Student: Which surface of the target, a bacterial benzoate–CoA ligase, does this 73-residue minibinder cover?

Target: MTGDRAVRDADNYYWFQGRNDDIIISSGYTIGPFEVEDALTHHQAVKEVAVVASPDEIRGTVVKAFIVLKDGFTASNELVRELQTFTKDRTAPYKYPRRIEFVATLPKTDSGKIRRVELRNQEFERKNK

Starting binder: SRARRMILRVLRILRYLFYEYGEYLEAEDRREFERLMDMADNGDDQRVILRRLRRLLRRVIRRIIRRRRARNQ

In silico complex, binder last:
């Protein structure tokens, strides 16, 4: 195994996996977005959540959560840190969302399912430029 | 910078090796990798990061090759 071949194989693999909304590869770990979403829904501030991969130079991708807050809660850096700690405690230290974006609504299909592919594609367009 | 480009390249290789060949590696290898990624996030000394990344990469590759050979015998 040579370094050049390993780089090529790694780039091809992460490119393919980054387009798949069923898994997130972060720092060499495989993370299921539904597990992270499930943990976050237990927090009192969270009305809705969608978890996707977000591009990162150092870790390849990181876990990013888009969160709709319940009424009475205000977006803040303190709340971001609280949600991150909450997720670490309920899952594992490497699974927490390193990035959190608060949004007014999440995109949904006609049947009411969250359009995670749309969110991930927007995220990759934003971060890859 | 040249140092940052090399850091990112070695990080990419290591992420792949841990993903693909993690079963042959030690918890201490992964802990060092995590520490080095954290140092890179924090903007720590790039020469220190690169030196330690190269040392980790050599150790990881050697461990994978040796342990795959033992398994295939």
């Amino acid at each position: 195994m040579t370094g050049d071949r390993a780089v090529r194989d790694a780039d091809n693999y992460y490119w393919f996996q980054g387009r798949n909304d069923d898994i997130i590869i972060s720092s060499g770990y495989t993370i299921g977005p539904f597990e992270v979403e499930d943990a976050l829904t237990h927090h009192q501030a969270v009305k809705e959540v969608a978890v996707v991969a977000s591009p990162d130079e150092i870790r390849g991708t990181v876990v990013k959560a888009f969160i709709v807050l319940k009424d009475g809660f205000t977006a803040s850096n303190e709340l971001v840190r609280e949600l991150q700690t909450f997720t670490k405690d309920r899952t594992a230290p490497y699974k927490y969302p390193r990035r959190i974006e608060f949004v007014a609504t999440l995109p949904k299909t006609d049947s009411g399912k969250i359009r995670r592919v749309e969110l991930r594609n927007q995220e990759f367009e934003r971060k890859n430029k | 910078s040249r140092a940052r480009r090399m850091i990112l390249r070695v990080l990419r290789i290591l992420r792949y090796l841990f993903y693909e060949y993690g079963e042959y590696l030690e918890a201490e290898d992964r802990r060092e990798f995590e520490r080095l990624m954290d140092m890179a996030d924090n903007g720590d000394d790039q020469r220190v990061i690169l030196r330690r990344l190269r040392r980790l990469l050599r150790r990881v590759i050697r461990r994978i090759i040796r342990r795959r050979r033992a398994r295939n015998q």

Tutor: Mainly with its first two helices, it covers the target's M1, a largely helical stretch from V7 to Y14, the region from I25 to Y29, and a loop from D56 to G60. All structures and outcomes here are computed, and none is confirmed by experiment.

Student: The first design is R15N. Binder R15 touches target Y14, S27, R59 and G60, and hydrogen-bonds to Y14 and the I58 backbone. Would dropping it from the panel mean missing a better binder?

Tutor: No, drop it; predicted binding falls sharply, and no reliable pose emerges. In this setting, the shorter asparagine probably cannot make up for arginine's reach.

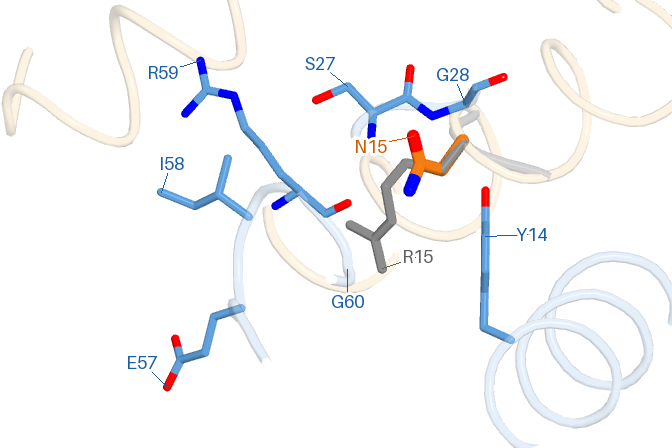
R15N laid onto the earlier pose near target Y14, S27 and I58, with the old side chain gray, the new one orange and target residues blue. These views use one predicted model apiece and draw its polar contacts as dashes; some don't hold up in repeat predictions, and the text doesn't count them.

Student: Binder Y16 rests on target D9 and A10, and Y19 on target Y13, I25 and G28. Does Y16E/Y19F bind more or less avidly?

Tutor: Far less avidly, in the prediction, with no dependable placement. Glutamate near target D9 may be repelled, and phenylalanine lacks a hydroxyl, but their effects cannot be separated.

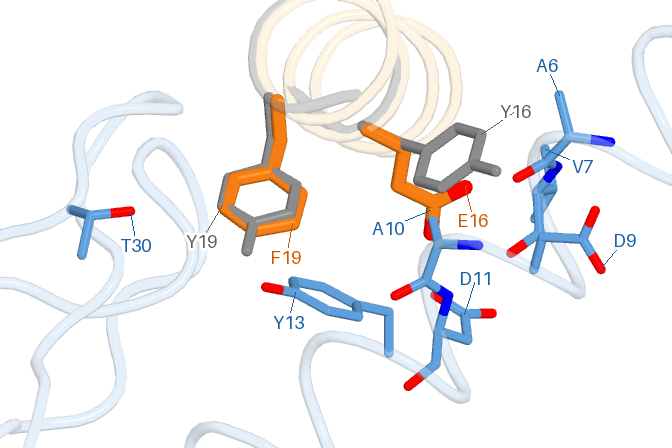
Y16E/Y19F laid onto the earlier pose near target D9, A10 and Y13.

Student: Binder R4 forms a salt bridge with target E57, while D41 forms one with target R59 and lies near the like-charged D56. Does R4W/D41E improve affinity?

Tutor: Yes, predicted affinity improves, making this the running best. W4 lies against target I58. E41 keeps the bridge, still near D56, and also touches I58 and R59. Binder E34 gains a bridge to R59 too. Better burial of the hydrophobic I58 may help, though neither replacement earns the credit alone.

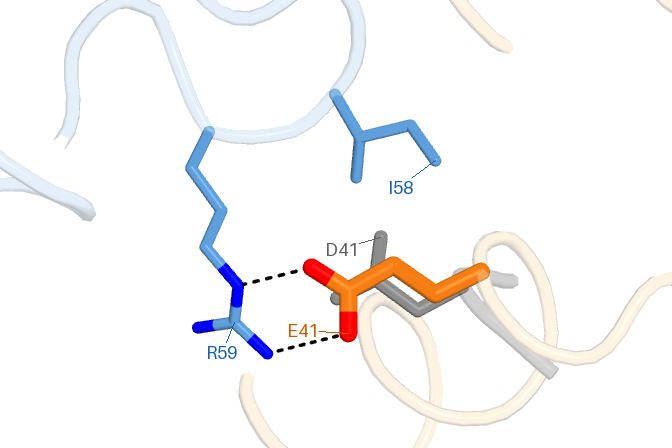
D41E beside target I58 and R59.

Student: Binder L11 touches target I58, R12 pairs with target D11 and touches Y14, and E41 pairs with target R59. With L11R/R12H/E41Y, would binding remain the same?

Tutor: No, it is predicted to decrease greatly, leaving the pose uncertain. Putting a charge against I58 while removing two salt-bridge partners is a plausible cause.

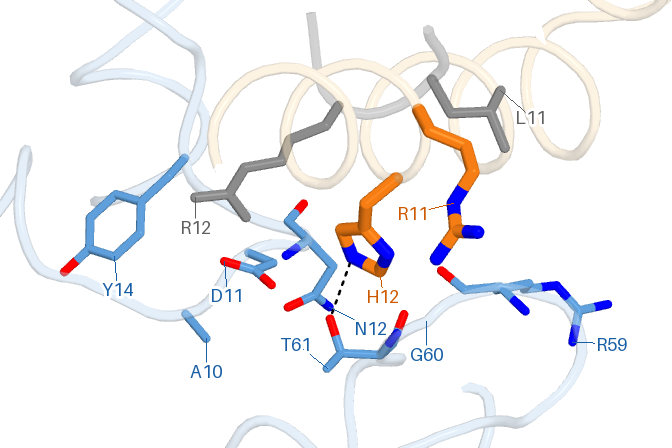
L11R and R12H near target D11, Y14 and R59.

Student: Binder M37 spans target S27, I58 and R59. Does M37I reduce the hold?

Tutor: Yes, the modelled hold is reduced. I37 reaches only R59, and binder E34 loses a bridge to target R98. The shorter, branched side chain seems to leave S27 and I58 less covered here.

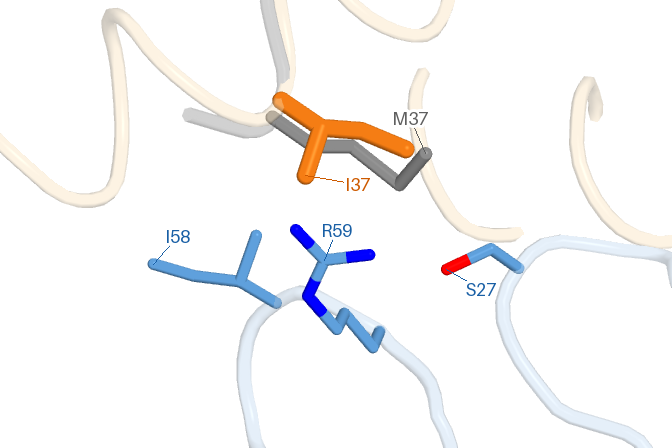
M37I beside target S27, I58 and R59.

Student: Binder L11 meets target I58, R15 hydrogen-bonds to target Y14 and the I58 backbone, and F33 grazes target S27. Should L11F/R15N/F33H go into affinity maturation?

Tutor: Yes; it is predicted to boost binding and becomes the running best. F11 sits on I58, now joined by binder L8, and H33 settles against S27. N15 makes both hydrogen bonds and touches S27, although a few contacts elsewhere disappear. R15N alone does badly in the starting binder, so its effect apparently depends on its neighbours.

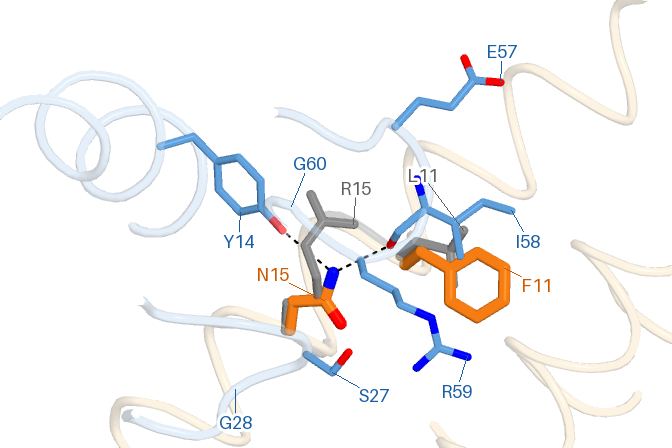
L11F and R15N near target Y14, S27 and I58.

Student: Binder L8 touches target E57 and I58, R12 meets target D11 and Y14, and Y19 lies on target Y13, I25 and G28. Would I miss a better binder by dropping L8K/R12V/Y19W?

Tutor: No; computed binding declines steeply, and the pose shifts. K8 gains a bridge to E57 but leaves I58, V12 has no lasting contact, and W19 loses Y13 while hydrogen-bonding to target T30. Binder N15 also loses its bond to Y14. The new polar contacts apparently cannot repay these losses.

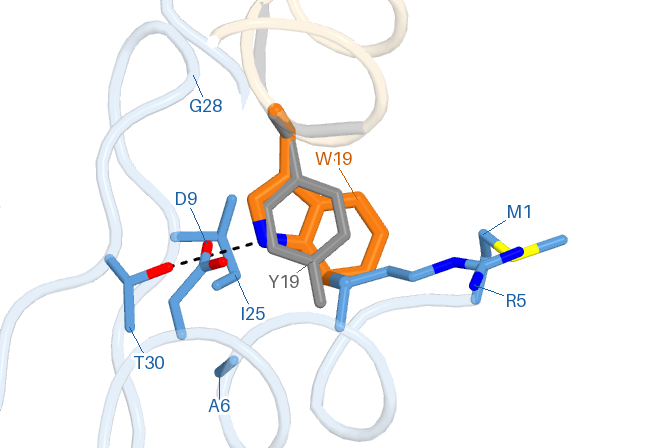
Y19W near target I25, G28 and T30, with the old binder laid onto the new pose.

Student: In the running best, binder M37 still spans target S27, I58 and R59. Does M37I now bind more or less avidly?

Tutor: More avidly, by prediction, so it is carried forward. The bridge from binder E34 to target R98 is again lost, but this time I37 touches both I58 and R59. Binder H33 now covers S27, which may make methionine's reach unnecessary.

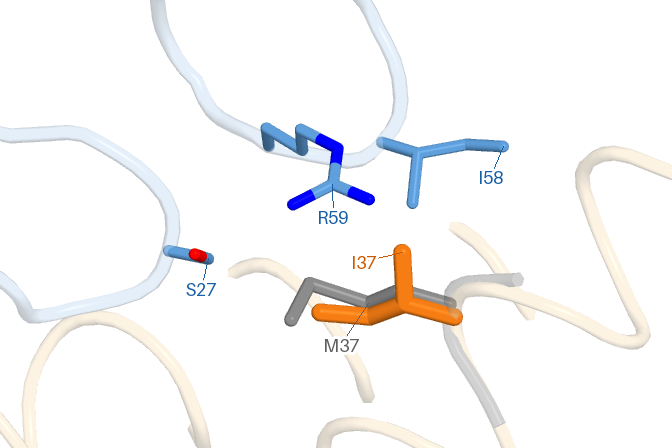
M37I with target S27, I58 and R59.

Student: On the third helix, binder V60 has no lasting target contact and I61 just brushes target M1. Does V60A/I61V improve affinity?

Tutor: No, predicted affinity is steady, so the running best stands. A60 makes no contact, V61 still brushes M1, and binder I64 loses its contact with M1. That edge seems to contribute little.

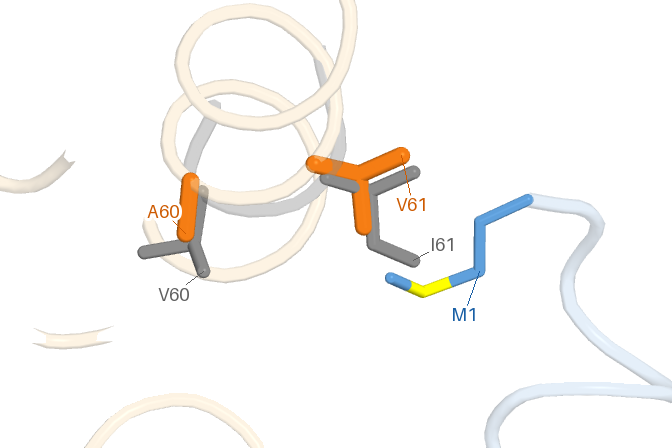
V60A/I61V near target M1.

Student: Binder I61 grazes target M1, and R67 has no stable partner on the target. With I61V/R67N, would binding remain the same?

Tutor: Yes, it is expected to stay about the same. V61 grazes M1 as before and N67 stays clear, so the interface hardly changes.

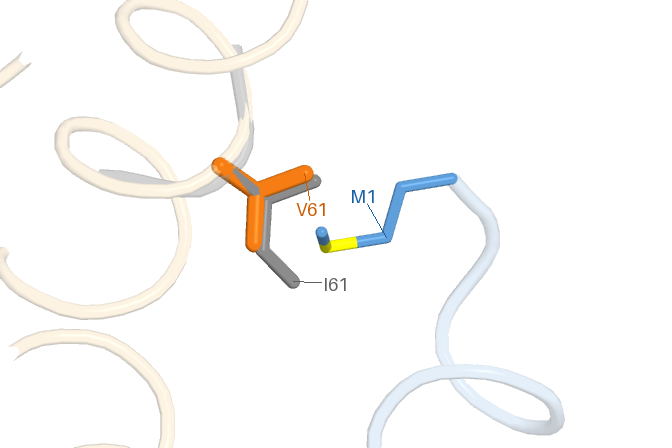
I61V beside target M1.

Student: Binder N15 touches target S27 and hydrogen-bonds to Y14 and the I58 backbone, while binder E34 hydrogen-bonds to target Y29. Does N15Y/E34S reduce the hold?

Tutor: Yes, the predicted hold is far weaker, with no trustworthy pose. A rigid ring may not fit where asparagine does, and serine may fall short of Y29. Either or both could be responsible.

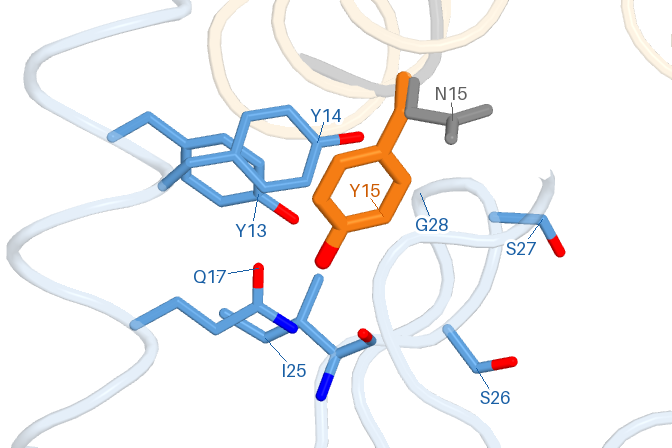
N15Y laid onto the earlier pose near target Y14, I25 and S27.

Student: Binder A3 makes no lasting contact with the target. Should A3M go into affinity maturation?

Tutor: It is optional; modelled binding seems unaffected. M3 finds no partner either, so the extra length probably goes unused. Binder I64 slips off target M1 at no evident cost.

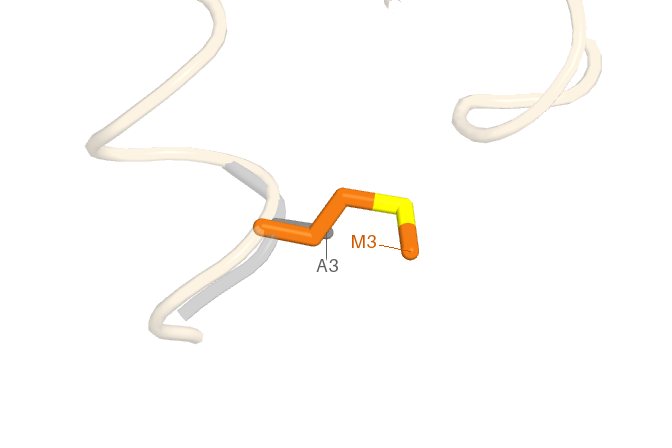
A3M, with no target residue close enough to be drawn.

Student: Binder V60 also sits clear of the target. Would dropping V60A on its own mean missing a better binder?

Tutor: No, it is predicted to bind about the same. Alanine stays clear too, so trimming this side chain takes nothing from the interface.

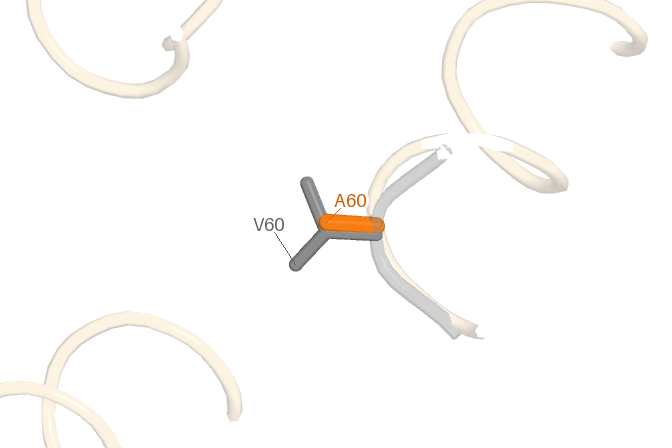
V60A, with no target residue near enough to show.

Student: Binder A40 only skims target I58. Does A40V bind more or less avidly than the running best?

Tutor: Less avidly, according to the prediction. V40 does rest against I58, but binder D38 loses its salt bridge to target R59. The added bulk may disturb the fit along that loop, so more contact with I58 is not automatically better.

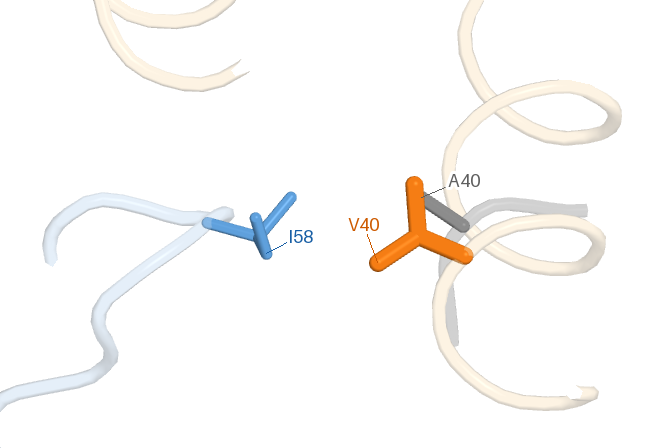
A40V beside target I58.

Student: Binder E41 pairs with target R59 and lies near the negative D56. Does E41D improve affinity?

Tutor: No, computed affinity drops. D41 keeps the bridge and is no longer close to D56, yet binder D38 loses its own bridge to R59. Glutamate's extra length may let both acids engage that arginine here, which also fits the earlier gain with R4W/D41E.

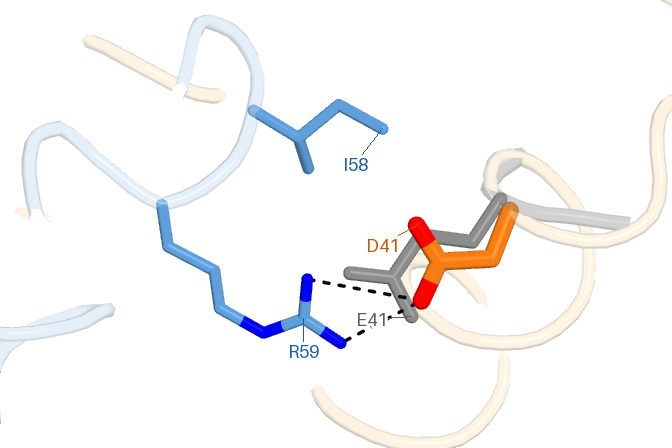
E41D beside target I58 and R59.

Student: Binder I13 leans on target V7. If I13V were the only difference, would binding remain the same?

Tutor: Yes, roughly the same in the prediction. V13 touches target A6 and V7, and binder R12 gains a backbone hydrogen bond with target Y14, without a clear benefit. Either branched hydrophobic residue seems to suit this patch.

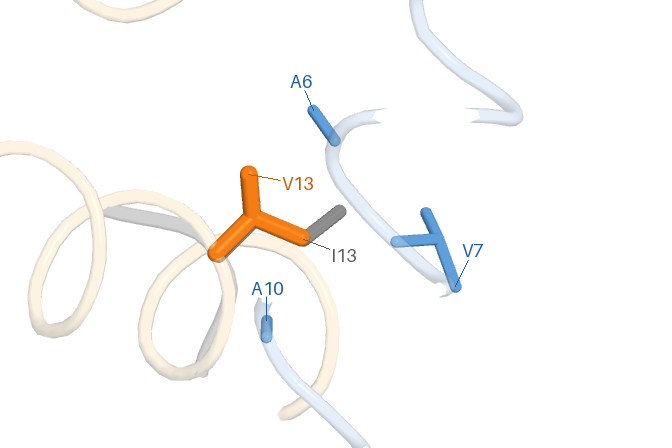
I13V near target A6, V7 and A10.

Student: Binder R12 forms a salt bridge with target D11 and touches Y14. Does R12K reduce the hold?

Tutor: No, the predicted hold is essentially unaffected. K12 keeps the bridge and lies against D11 and Y14. A long, positive side chain seems to be what counts, consistent with the poor designs containing histidine or valine here, although those carry other replacements.

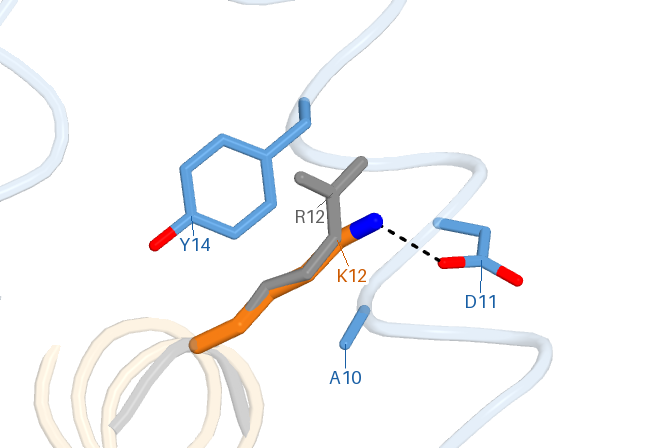
R12K near target A10, D11 and Y14.

Student: The binder's E20 and its own R59 have no lasting target contacts, and I61 brushes target M1. Should E20R/R59V/I61V go into affinity maturation?

Tutor: It is optional; predicted binding is about level. R20 and V59 stay off the target and V61 still brushes M1, so these charge changes probably lie too far from the interface to matter.

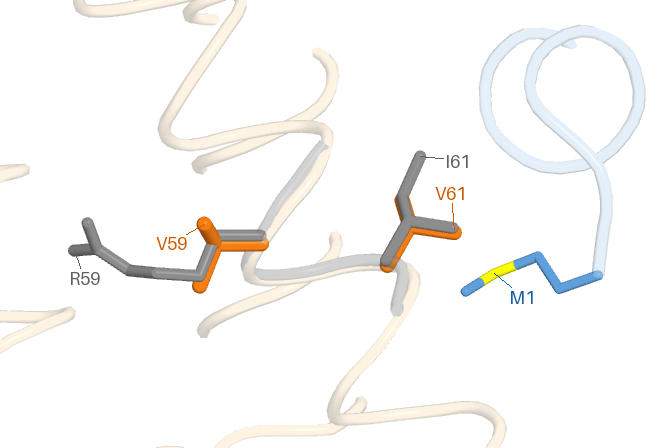
R59V and I61V in the binder, with target M1.

Student: Binder R30 lies against target Y29, H33 against target S27, and R67 touches nothing steadily. Would dropping R30M/H33R/R67D mean missing a better binder?

Tutor: No, drop it; predicted binding declines sharply. M30 hardly reaches Y29, and D67 makes no contact. R33 stays on S27 and hydrogen-bonds to its backbone, but binder D38 loses its bridge to target R59. The second helix may sit less well, though no single replacement can be blamed.

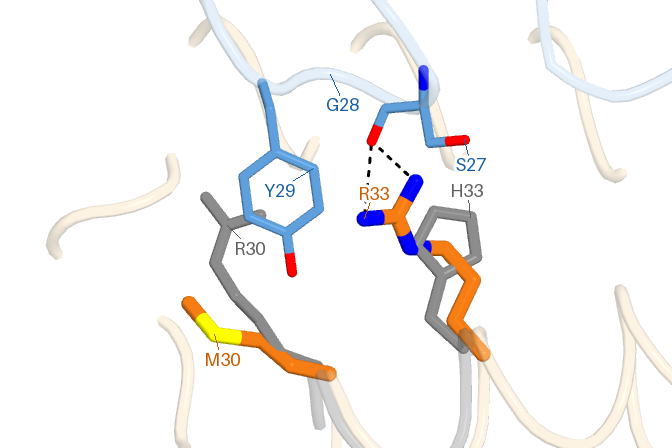
R30M and H33R near target S27, G28 and Y29.

Student: Which design is best overall?

Tutor: The one carrying R4W/L11F/R15N/F33H/M37I/D41E. It is predicted to bind far better than the starting binder, with a confidently modelled interface.

Final binder: SRAWRMILRVFRILNYLFYEYGEYLEAEDRREHERLIDMAENGDDQRVILRRLRRLLRRVIRRIIRRRRARNQ

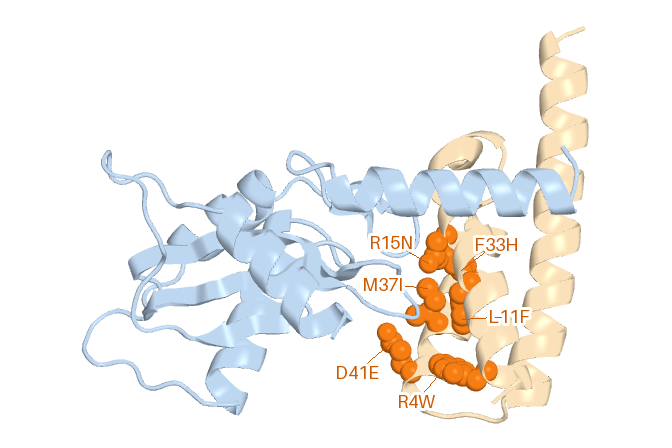
The final complex, with the target pale blue, the binder pale orange and the side chains that differ from the start as orange spheres.

Student: So what does this target want from a binder?

Tutor: The predictions favor hydrophobic side chains around target I58, supplied by binder W4, L8, F11 and I37, with a small alanine at position 40. They favor binder acids D38 and E41 facing target R59, and arginine or lysine at position 12 facing target D11. Binder position 15 suits a side chain that hydrogen-bonds to target Y14 and the I58 backbone. Asparagine there and isoleucine at 37 do well only in the right surroundings.

The best model also keeps binder Y16 and Y19 over target Y13, isoleucine at 13 against target V7, H33 on target S27, and R30 and E34 at target Y29. Apart from position 13, where valine does as well, these are only changed in groups, so their individual worth is less certain.

The predictions argue against extra bulk at binder position 40 and a shorter acid at 41, and more tentatively against charges at 8 or 11, glutamate at 16 and tyrosine at 15. Several designs with weaker predicted binding lose the bridge from binder D38 to target R59, so it looks worth protecting. Replacements away from the interface, including most of those on the third helix, offer no predicted gain.